# Fitting a helical minibinder to a uracil-DNA glycosylase

A protein surface that mixes greasy side chains, exposed backbone and charges poses a chemical problem: a binder must cover the nonpolar parts without stranding polar groups away from water. This site on the G/U mismatch-specific uracil-DNA glycosylase from Bacteroides presented such a mixture to a 64-residue minibinder. All structures and binding outcomes here were predicted by computer, and none was measured.

Target sequence: MITCFSPIVDKDTTRIVVGTMPSVDSLRFGEYYGNSRNQFWKILFAVFEGGRVPADYEDKVATAHRHGVGLWDILASCKREGSLDSNIKEESLNDFPALLKEHPNVKILIFNGQNSYKYFMKAYGQLPGIEYRVMPSTSPANAMKNFEAKQKEWEVALLS

Starting binder: SQRAIEETKSMIEGTMMGIFINDIDVGVHGPNSPKGRKARRAIRALQRLNAFLWRRLEALRAAQ

Modelled complex:
Amino acid sequence: MITCFSPIVDKDTTRIVVGTMPSVDSLRFGEYYGNSRNQFWKILFAVFEGGRVPADYEDKVATAHRHGVGLWDILASCKREGSLDSNIKEESLNDFPALLKEHPNVKILIFNGQNSYKYFMKAYGQLPGIEYRVMPSTSPANAMKNFEAKQKEWEVALLS
Amino acid sequence: SQRAIEETKSMIEGTMMGIFINDIDVGVHGPNSPKGRKARRAIRALQRLNAFLWRRLEALRAAQ
């Protein structure tokens, strides 16, 4: 069993972007939104930094922290292709109530796609004192909107 | 081919989503309820498919 990513969060985080689970490429690289066709980092940097996305993942993460933006997924564990583990136990979801208790400045959850919102609501419902915002998925599978339209919706969620 | 790699990645992600959806159902209904047992059977089938697809992806990458 491989633990999915630890949350990106600190004492200054005011909002957390919530996905369902990492992509294959994200797991391979050990990076949130590591699929090169996922638009999340491009959107984040267009909103906050004038559009240029740094090559280094650590710089991307530092920028998210600088702007009070956290990252987490609902799925706590996932299978990585390994030599010996033939049994995947898909049993645990990340403990959002516990994280939010430990990070009281987080007031907003931004759901990256309708599926993240749907399954979060099924698992946790409405958490007290937390505003939910649902954004168009940044996944390459979402061909429904062009980038500029997605950026404008995400900008409202990220800034207000 | 690169197309086969991308299709295999997409199928892997589909099995992961299926496992995730069914795991929520196990939690909501209880593992021993009729719906919980159905969800657990689906998880086992998806886990086997997932393991096969990861091996296929590795083989496809090695052939490049």
């Amino acid at each position: 069993m491989i633990t999915c990513f630890s949350p990106i969060v600190d004492k200054d985080t005011t909002r957390i972007v919530v996905g369902t689970m990492p992509s294959v490429d994200s797991l391979r690289f050990g990076e949130y939104y590591g699929n090169s066709r996922n638009q999340f980092w491009k959107i984040l940097f267009a909103v906050f930094e004038g559009g240029r996305v740094p090559a280094d993942y650590e710089d991307k993460v530092a920028t998210a922290h600088r702007h009070g933006v956290g990252l987490w997924d609902i799925l706590a564990s996932c299978k990585r292709e390994g030599s010996l583990d033939s049994n995947i136990k898909e049993e645990s979801l990340n403990d959002f109530p516990a994280l939010l208790k430990e990070h009281p400045n987080v007031k907003i959850l931004i759901f990256n796609g309708q599926n993240s919102y749907k399954y979060f609501m099924k698992a946790y419902g409405q958490l007290p004192g937390i505003e939910y915002r649902v954004m168009p998925s940044t996944s390459p599978a979402n061909a429904m909107k062009n980038f500029e339209a997605k950026q404008k919706e995400w900008e409202v969620a990220l800034l207000s | 081919s690169q197309r086969a790699i991308e299709e295999t990645k997409s199928m892997i992600e589909g099995t992961m989503m299926g496992i995730f959806i069914n795991d929520i159902d196990v939690g909501v209904h209880g593992p021993n309820s009729p719906k919980g047992r159905k969800a657990r059977r689906a998880i086992r089938a998806l886990q086997r498919l997932n393991a096969f697809l990861w091996r296929r992806l590795e083989a496809l990458r090695a052939a490049q």

The binder's first helix ran across the site. Its K9, I12 and E13 gathered around target V24, its M16, M17 and F20 covered the loop bearing target M21, and its I21 and I24 met target Y119. The second helix added a few contacts, including W54 against target V24. Each design was compared with its parent, the best design up to that point.

## The middle of the site and the second helix

The mutation R55→K was predicted to be neutral, and the starting design remained the parent. Neither arginine nor lysine kept a lasting contact with the target from this second-helix position, and the exchange preserved the positive charge.

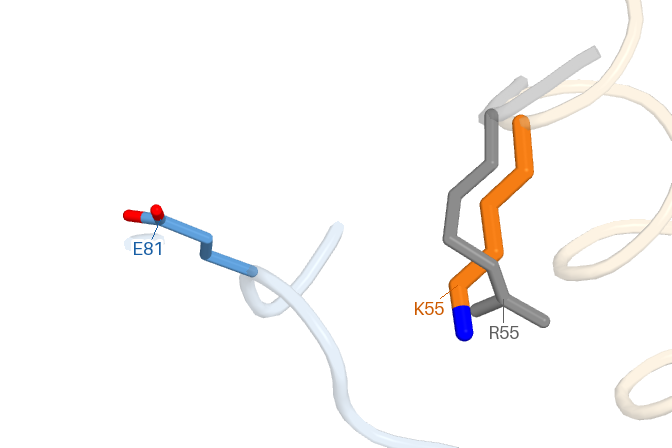
R55→K is shown near target E81, with the old side chain in gray, the new one in orange and the target in blue. These views use one predicted model apiece and draw its polar contacts as dashes; a bond that most other predictions lack is treated as absent in the text.

With F20→L, the modelled interaction became much stronger, and this design became the parent. In the middle of the first helix, phenylalanine had touched target T20, M21, I74, L93 and Y119. Leucine kept target T20, I74 and Y119, gave up the other two and reached target L75.

Nearby, binder M16 gained target P22 and L75, and binder M17 gained target Y119, although the salt bridge from binder D25 to target K122 was lost. The smaller side chain probably let the helix settle more closely, so a mutation's value can lie partly in what it allows its neighbors to do.

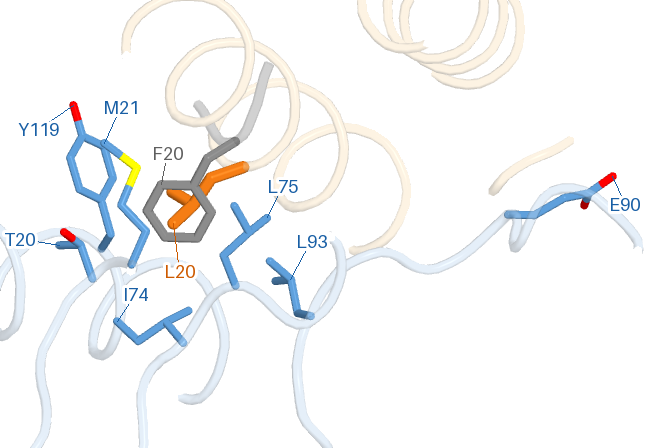
F20→L is shown among target T20, M21, I74, L75, L93 and Y119.

W54→Y was predicted to impair binding and was not kept. From the second helix, tryptophan had rested against target V24, L27 and K79, whereas tyrosine only grazed the first two. Its single ring apparently could not cover the same surface as the larger indole.

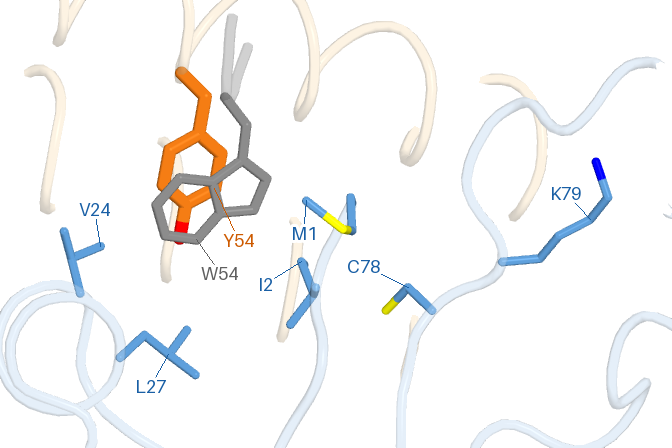
W54→Y is shown with target V24, L27, C78 and K79.

## Along the first helix

The calculation strongly disfavored E13→T. In the parent, glutamate lay against target S23 and V24 and formed a hydrogen bond to the latter's backbone. The variant could not be placed reliably on the target, so its contacts were unknown. Threonine was probably too short to reach that backbone, and its branching also suits helices poorly.

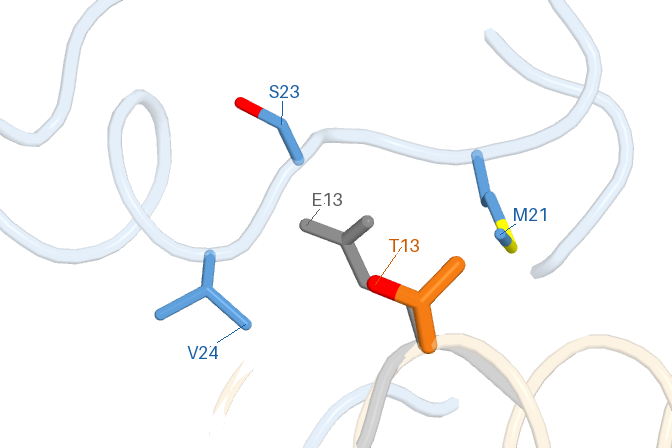
E13→T is shown beside target M21, S23 and V24, with the variant laid onto the parent's pose.

I21→L + I24→M made the modelled interaction much weaker. Binder position 21 moved from target Y119 to N115, while position 24 kept target Y119 and K122 but exchanged target A123 for K118. The whole binder shifted, and despite some new contacts, its M16 lost target P22 and L75 and its M17 lost target M21. Both replacements were hydrophobic, which suggested that shape mattered here, though neither could be blamed separately.

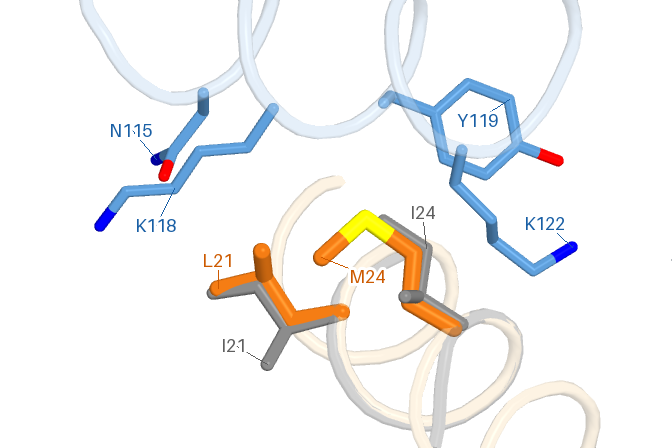
I21→L + I24→M is shown with target N115, K118, Y119 and K122, with the parent laid onto the new pose.

E13→D + I19→E was predicted to be highly deleterious, and no trustworthy pose emerged. Aspartate kept the charge of binder E13 but was one carbon shorter, perhaps too short for the hydrogen bond to target V24. Binder I19 had only brushed target M1, L75 and S92, yet a charge there might have carried its own cost. The result agreed with the threonine variant without isolating position 13.

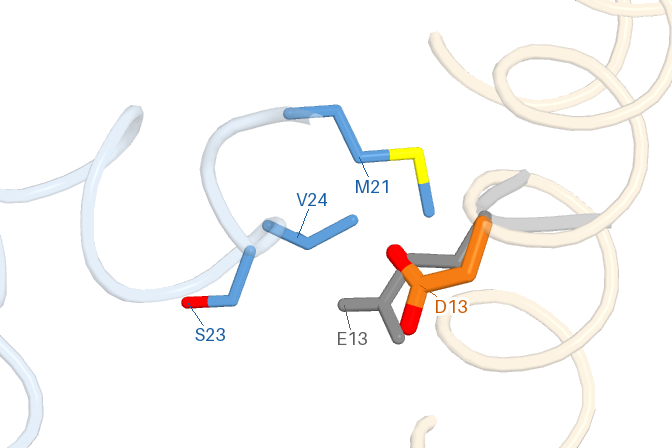
E13→D is shown near target M21, S23 and V24, with the variant superimposed on the parent's pose.

G27→K was predicted to improve binding and was carried forward. Glycine, late in the first helix, had made no persistent contact. Lysine lay against target L93, A123 and Y124 and formed a hydrogen bond to the backbone of target A123. Binder D23 also gained a hydrogen bond to target S92, and binder I24 reached target L93. The benefit plausibly came from extending the interface, and perhaps from replacing flexible glycine with a better helix former.

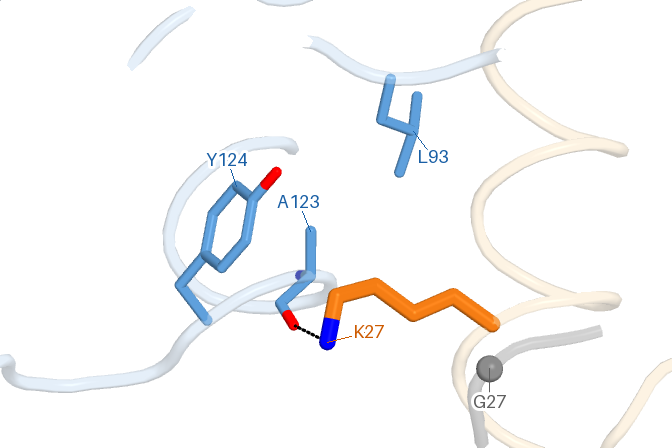
G27→K is shown with target L93, A123 and Y124.

After I12→E, the modelled interaction was far weaker, and the parent stood. Isoleucine, early in the first helix, had made a nonpolar contact with target V24, while the variant had no dependable pose. Pressing a carboxylate against valine would strip away its water without supplying a partner, a likely reason for the loss.

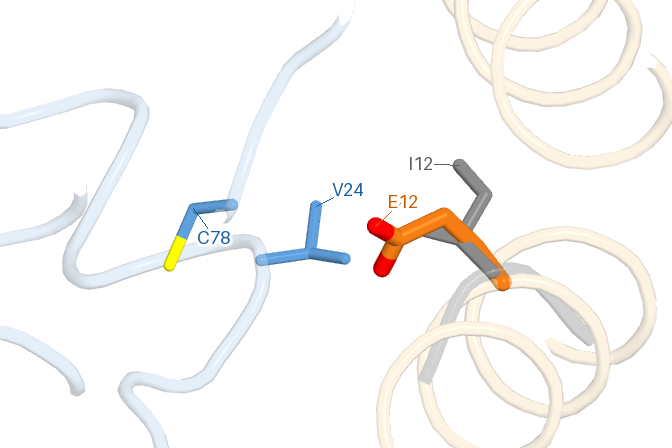
I12→E is shown near target V24 and C78, with the variant placed in the parent's pose.

## Around the target's S92 and L93 loop

The calculation favored D23→A + Q47→K, and both mutations passed into the new parent. On the first helix, aspartate had touched target S92 and L93 and hydrogen-bonded to the serine, whereas alanine kept only the leucine contact. On the second, glutamine had lacked a steady partner in the parent, and lysine just skimmed target E90 and S92.

Giving up a hydrogen bond was therefore compatible with a predicted gain. Alanine may have spared the cost of partly burying a charge, or the more positive binder may have suited target E90. Neither mutation was tried alone.

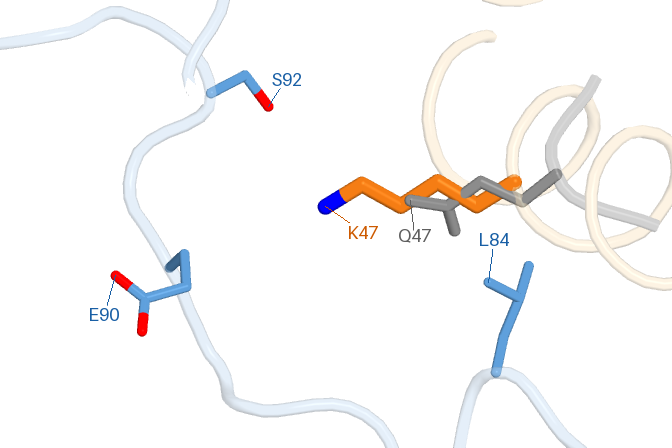
Q47→K is shown with target L84, E90 and S92.

K27→H left predicted binding about the same, so lysine stayed. Histidine touched the same target residues, L93, A123 and Y124, and kept the backbone hydrogen bond, while binder A23 picked up target S92. Filling this spot and donating a hydrogen bond seemed to matter more than a full positive charge.

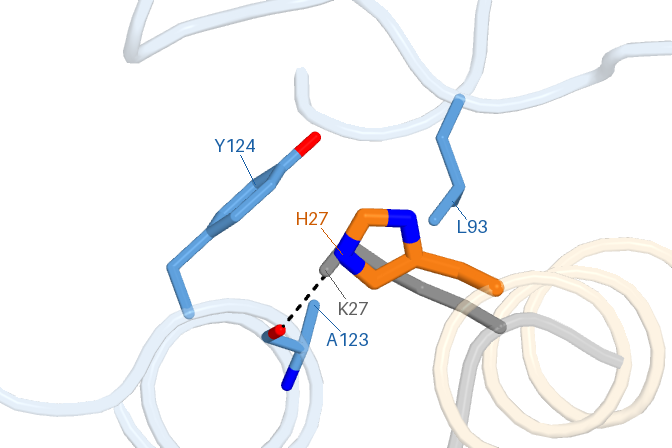
K27→H is shown against target L93, A123 and Y124.

K47→Y was predicted to be neutral and was not retained. In place of lysine's glancing contacts, tyrosine lay against target S77, R80 and I88 and hydrogen-bonded to target S92. Elsewhere, binder M16 lost target L27. That loss may have offset the gains, or the new contacts may simply have been worth little.

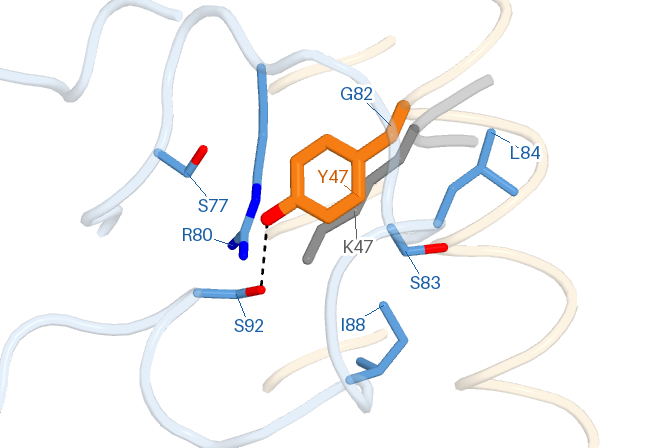
K47→Y is shown among target S77, R80, L84, I88 and S92.

The calculation neither favored nor disfavored K47→Q + R61→E, and the parent was unchanged. Glutamine formed a hydrogen bond to target S77. Near the end of the second helix, glutamate replaced a like-charge pairing with target R28 by a salt bridge. Binder I19 also gained target L75, and binder W54 gained target R28. These contacts did not explain the flat result, although water may have screened the charges or the two mutations may have cancelled.

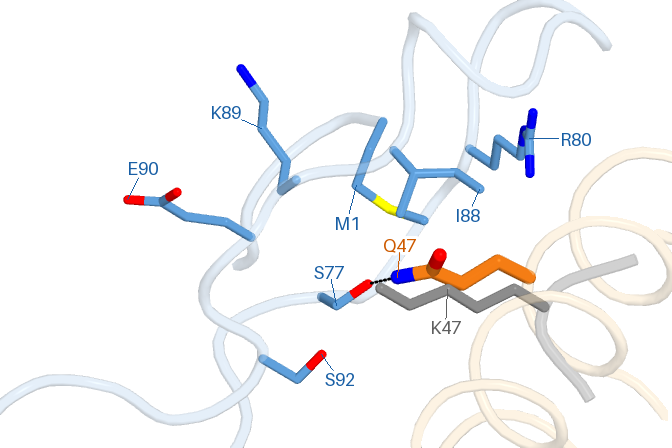
K47→Q is shown with target S77, R80, I88, E90 and S92.

## The central patch and its flanks

L20→W was predicted to impair binding severely. Tryptophan retained leucine's contacts with target T20, I74 and Y119 and added target L75, which leucine no longer touched in this parent. However, binder M16 lost target L75, binder M17 lost target Y119, and binder A23 lost target L93. The salt bridge from binder D25 to target K122 returned, echoing the phenylalanine design. Both aromatic residues probably propped the helix away from its neighbors' partners.

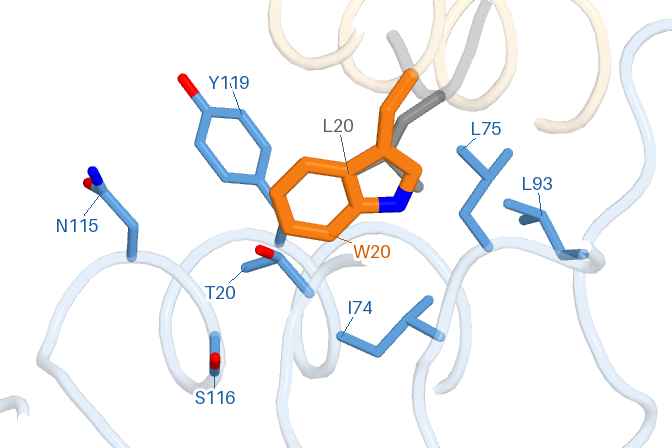
L20→W is shown among target T20, I74, L75, L93 and Y119.

With K9→E, the modelled interaction hardly changed, and lysine was retained. Both side chains touched target V24 from early in the first helix, but the salt bridge to target D25 became a close pairing of negative charges. Binder W54 gained target R28. Tolerance of this reversal suggested that the bridge contributed little.

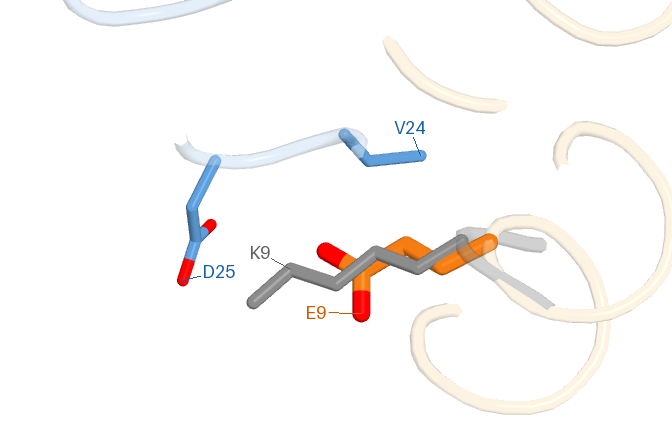
K9→E is shown beside target V24 and D25.

Combining K9→E + K27→H was also predicted to be neutral, leaving the parent in place. Glutamate again sat against target V24 and near target D25, and histidine preserved the packing and backbone hydrogen bond at target A123. Two separately tolerated mutations showed no sign of reinforcing each other.

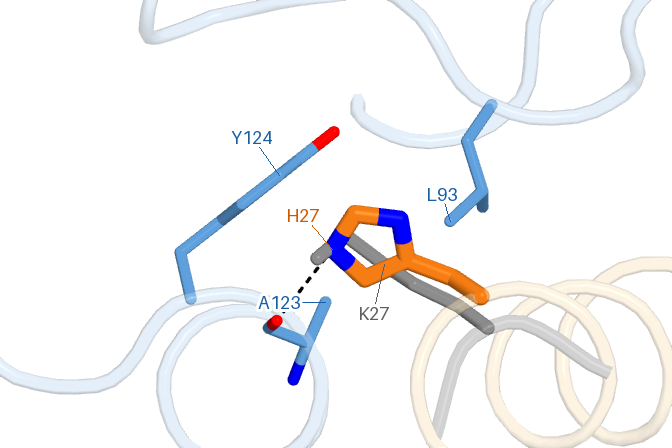
K27→H is shown with target L93, A123 and Y124.

I21→E made no clear difference to predicted binding and was not adopted. Like isoleucine, glutamate leaned on target Y119, and it added a hydrogen bond to that residue. Tyrosine offers a polar partner that valine's side chain cannot, which may explain why glutamate was tolerated at binder position 21 but not at 12.

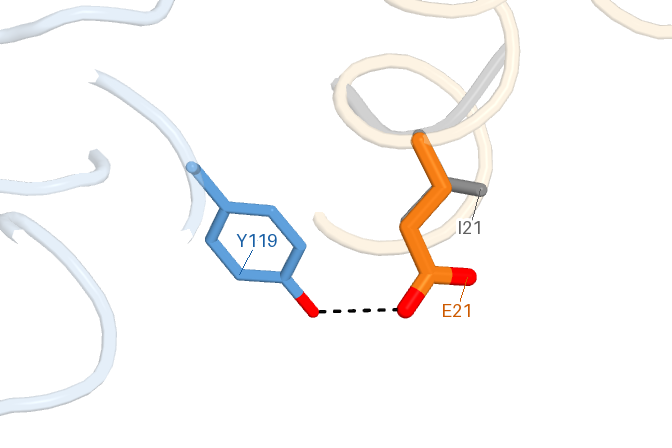
I21→E is shown next to target Y119.

## The whole interface

The best design overall carried F20→L + D23→A + G27→K + Q47→K. Its modelled interaction was much stronger than that of the start, and its interface was predicted with confidence.

Final binder: SQRAIEETKSMIEGTMMGILINAIDVKVHGPNSPKGRKARRAIRALKRLNAFLWRRLEALRAAQ

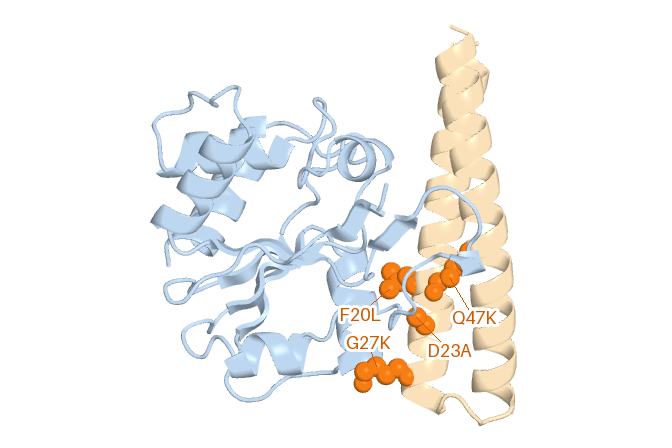
The final complex is shown with the target in pale blue, the binder in pale orange and the side chains that differ from the start as orange spheres.

The predictions favored a closely fitted, mostly nonpolar face on the binder's first helix. At its center, position 20 did best with leucine, flanked by M16 and M17. Around target V24, the preferred binder residues were a hydrophobic I12, a large aromatic W54 and an E13 long enough to reach the target backbone. At the other end, position 27 suited lysine or histidine, each able to pack and hydrogen-bond at target A123. Binder A23 and K47 were favored as a pair, and I24 was best left in place, although it was never tested alone.

Binder positions 9, 47 and 61 tolerated the changes tried, as did position 21 when given glutamate, and extra salt bridges or hydrogen bonds there brought no clear predicted gain. The calculation argued against aromatic bulk at position 20, a negative charge at 12, shorter side chains at 13 or 54, and reshaping 21 and 24 together.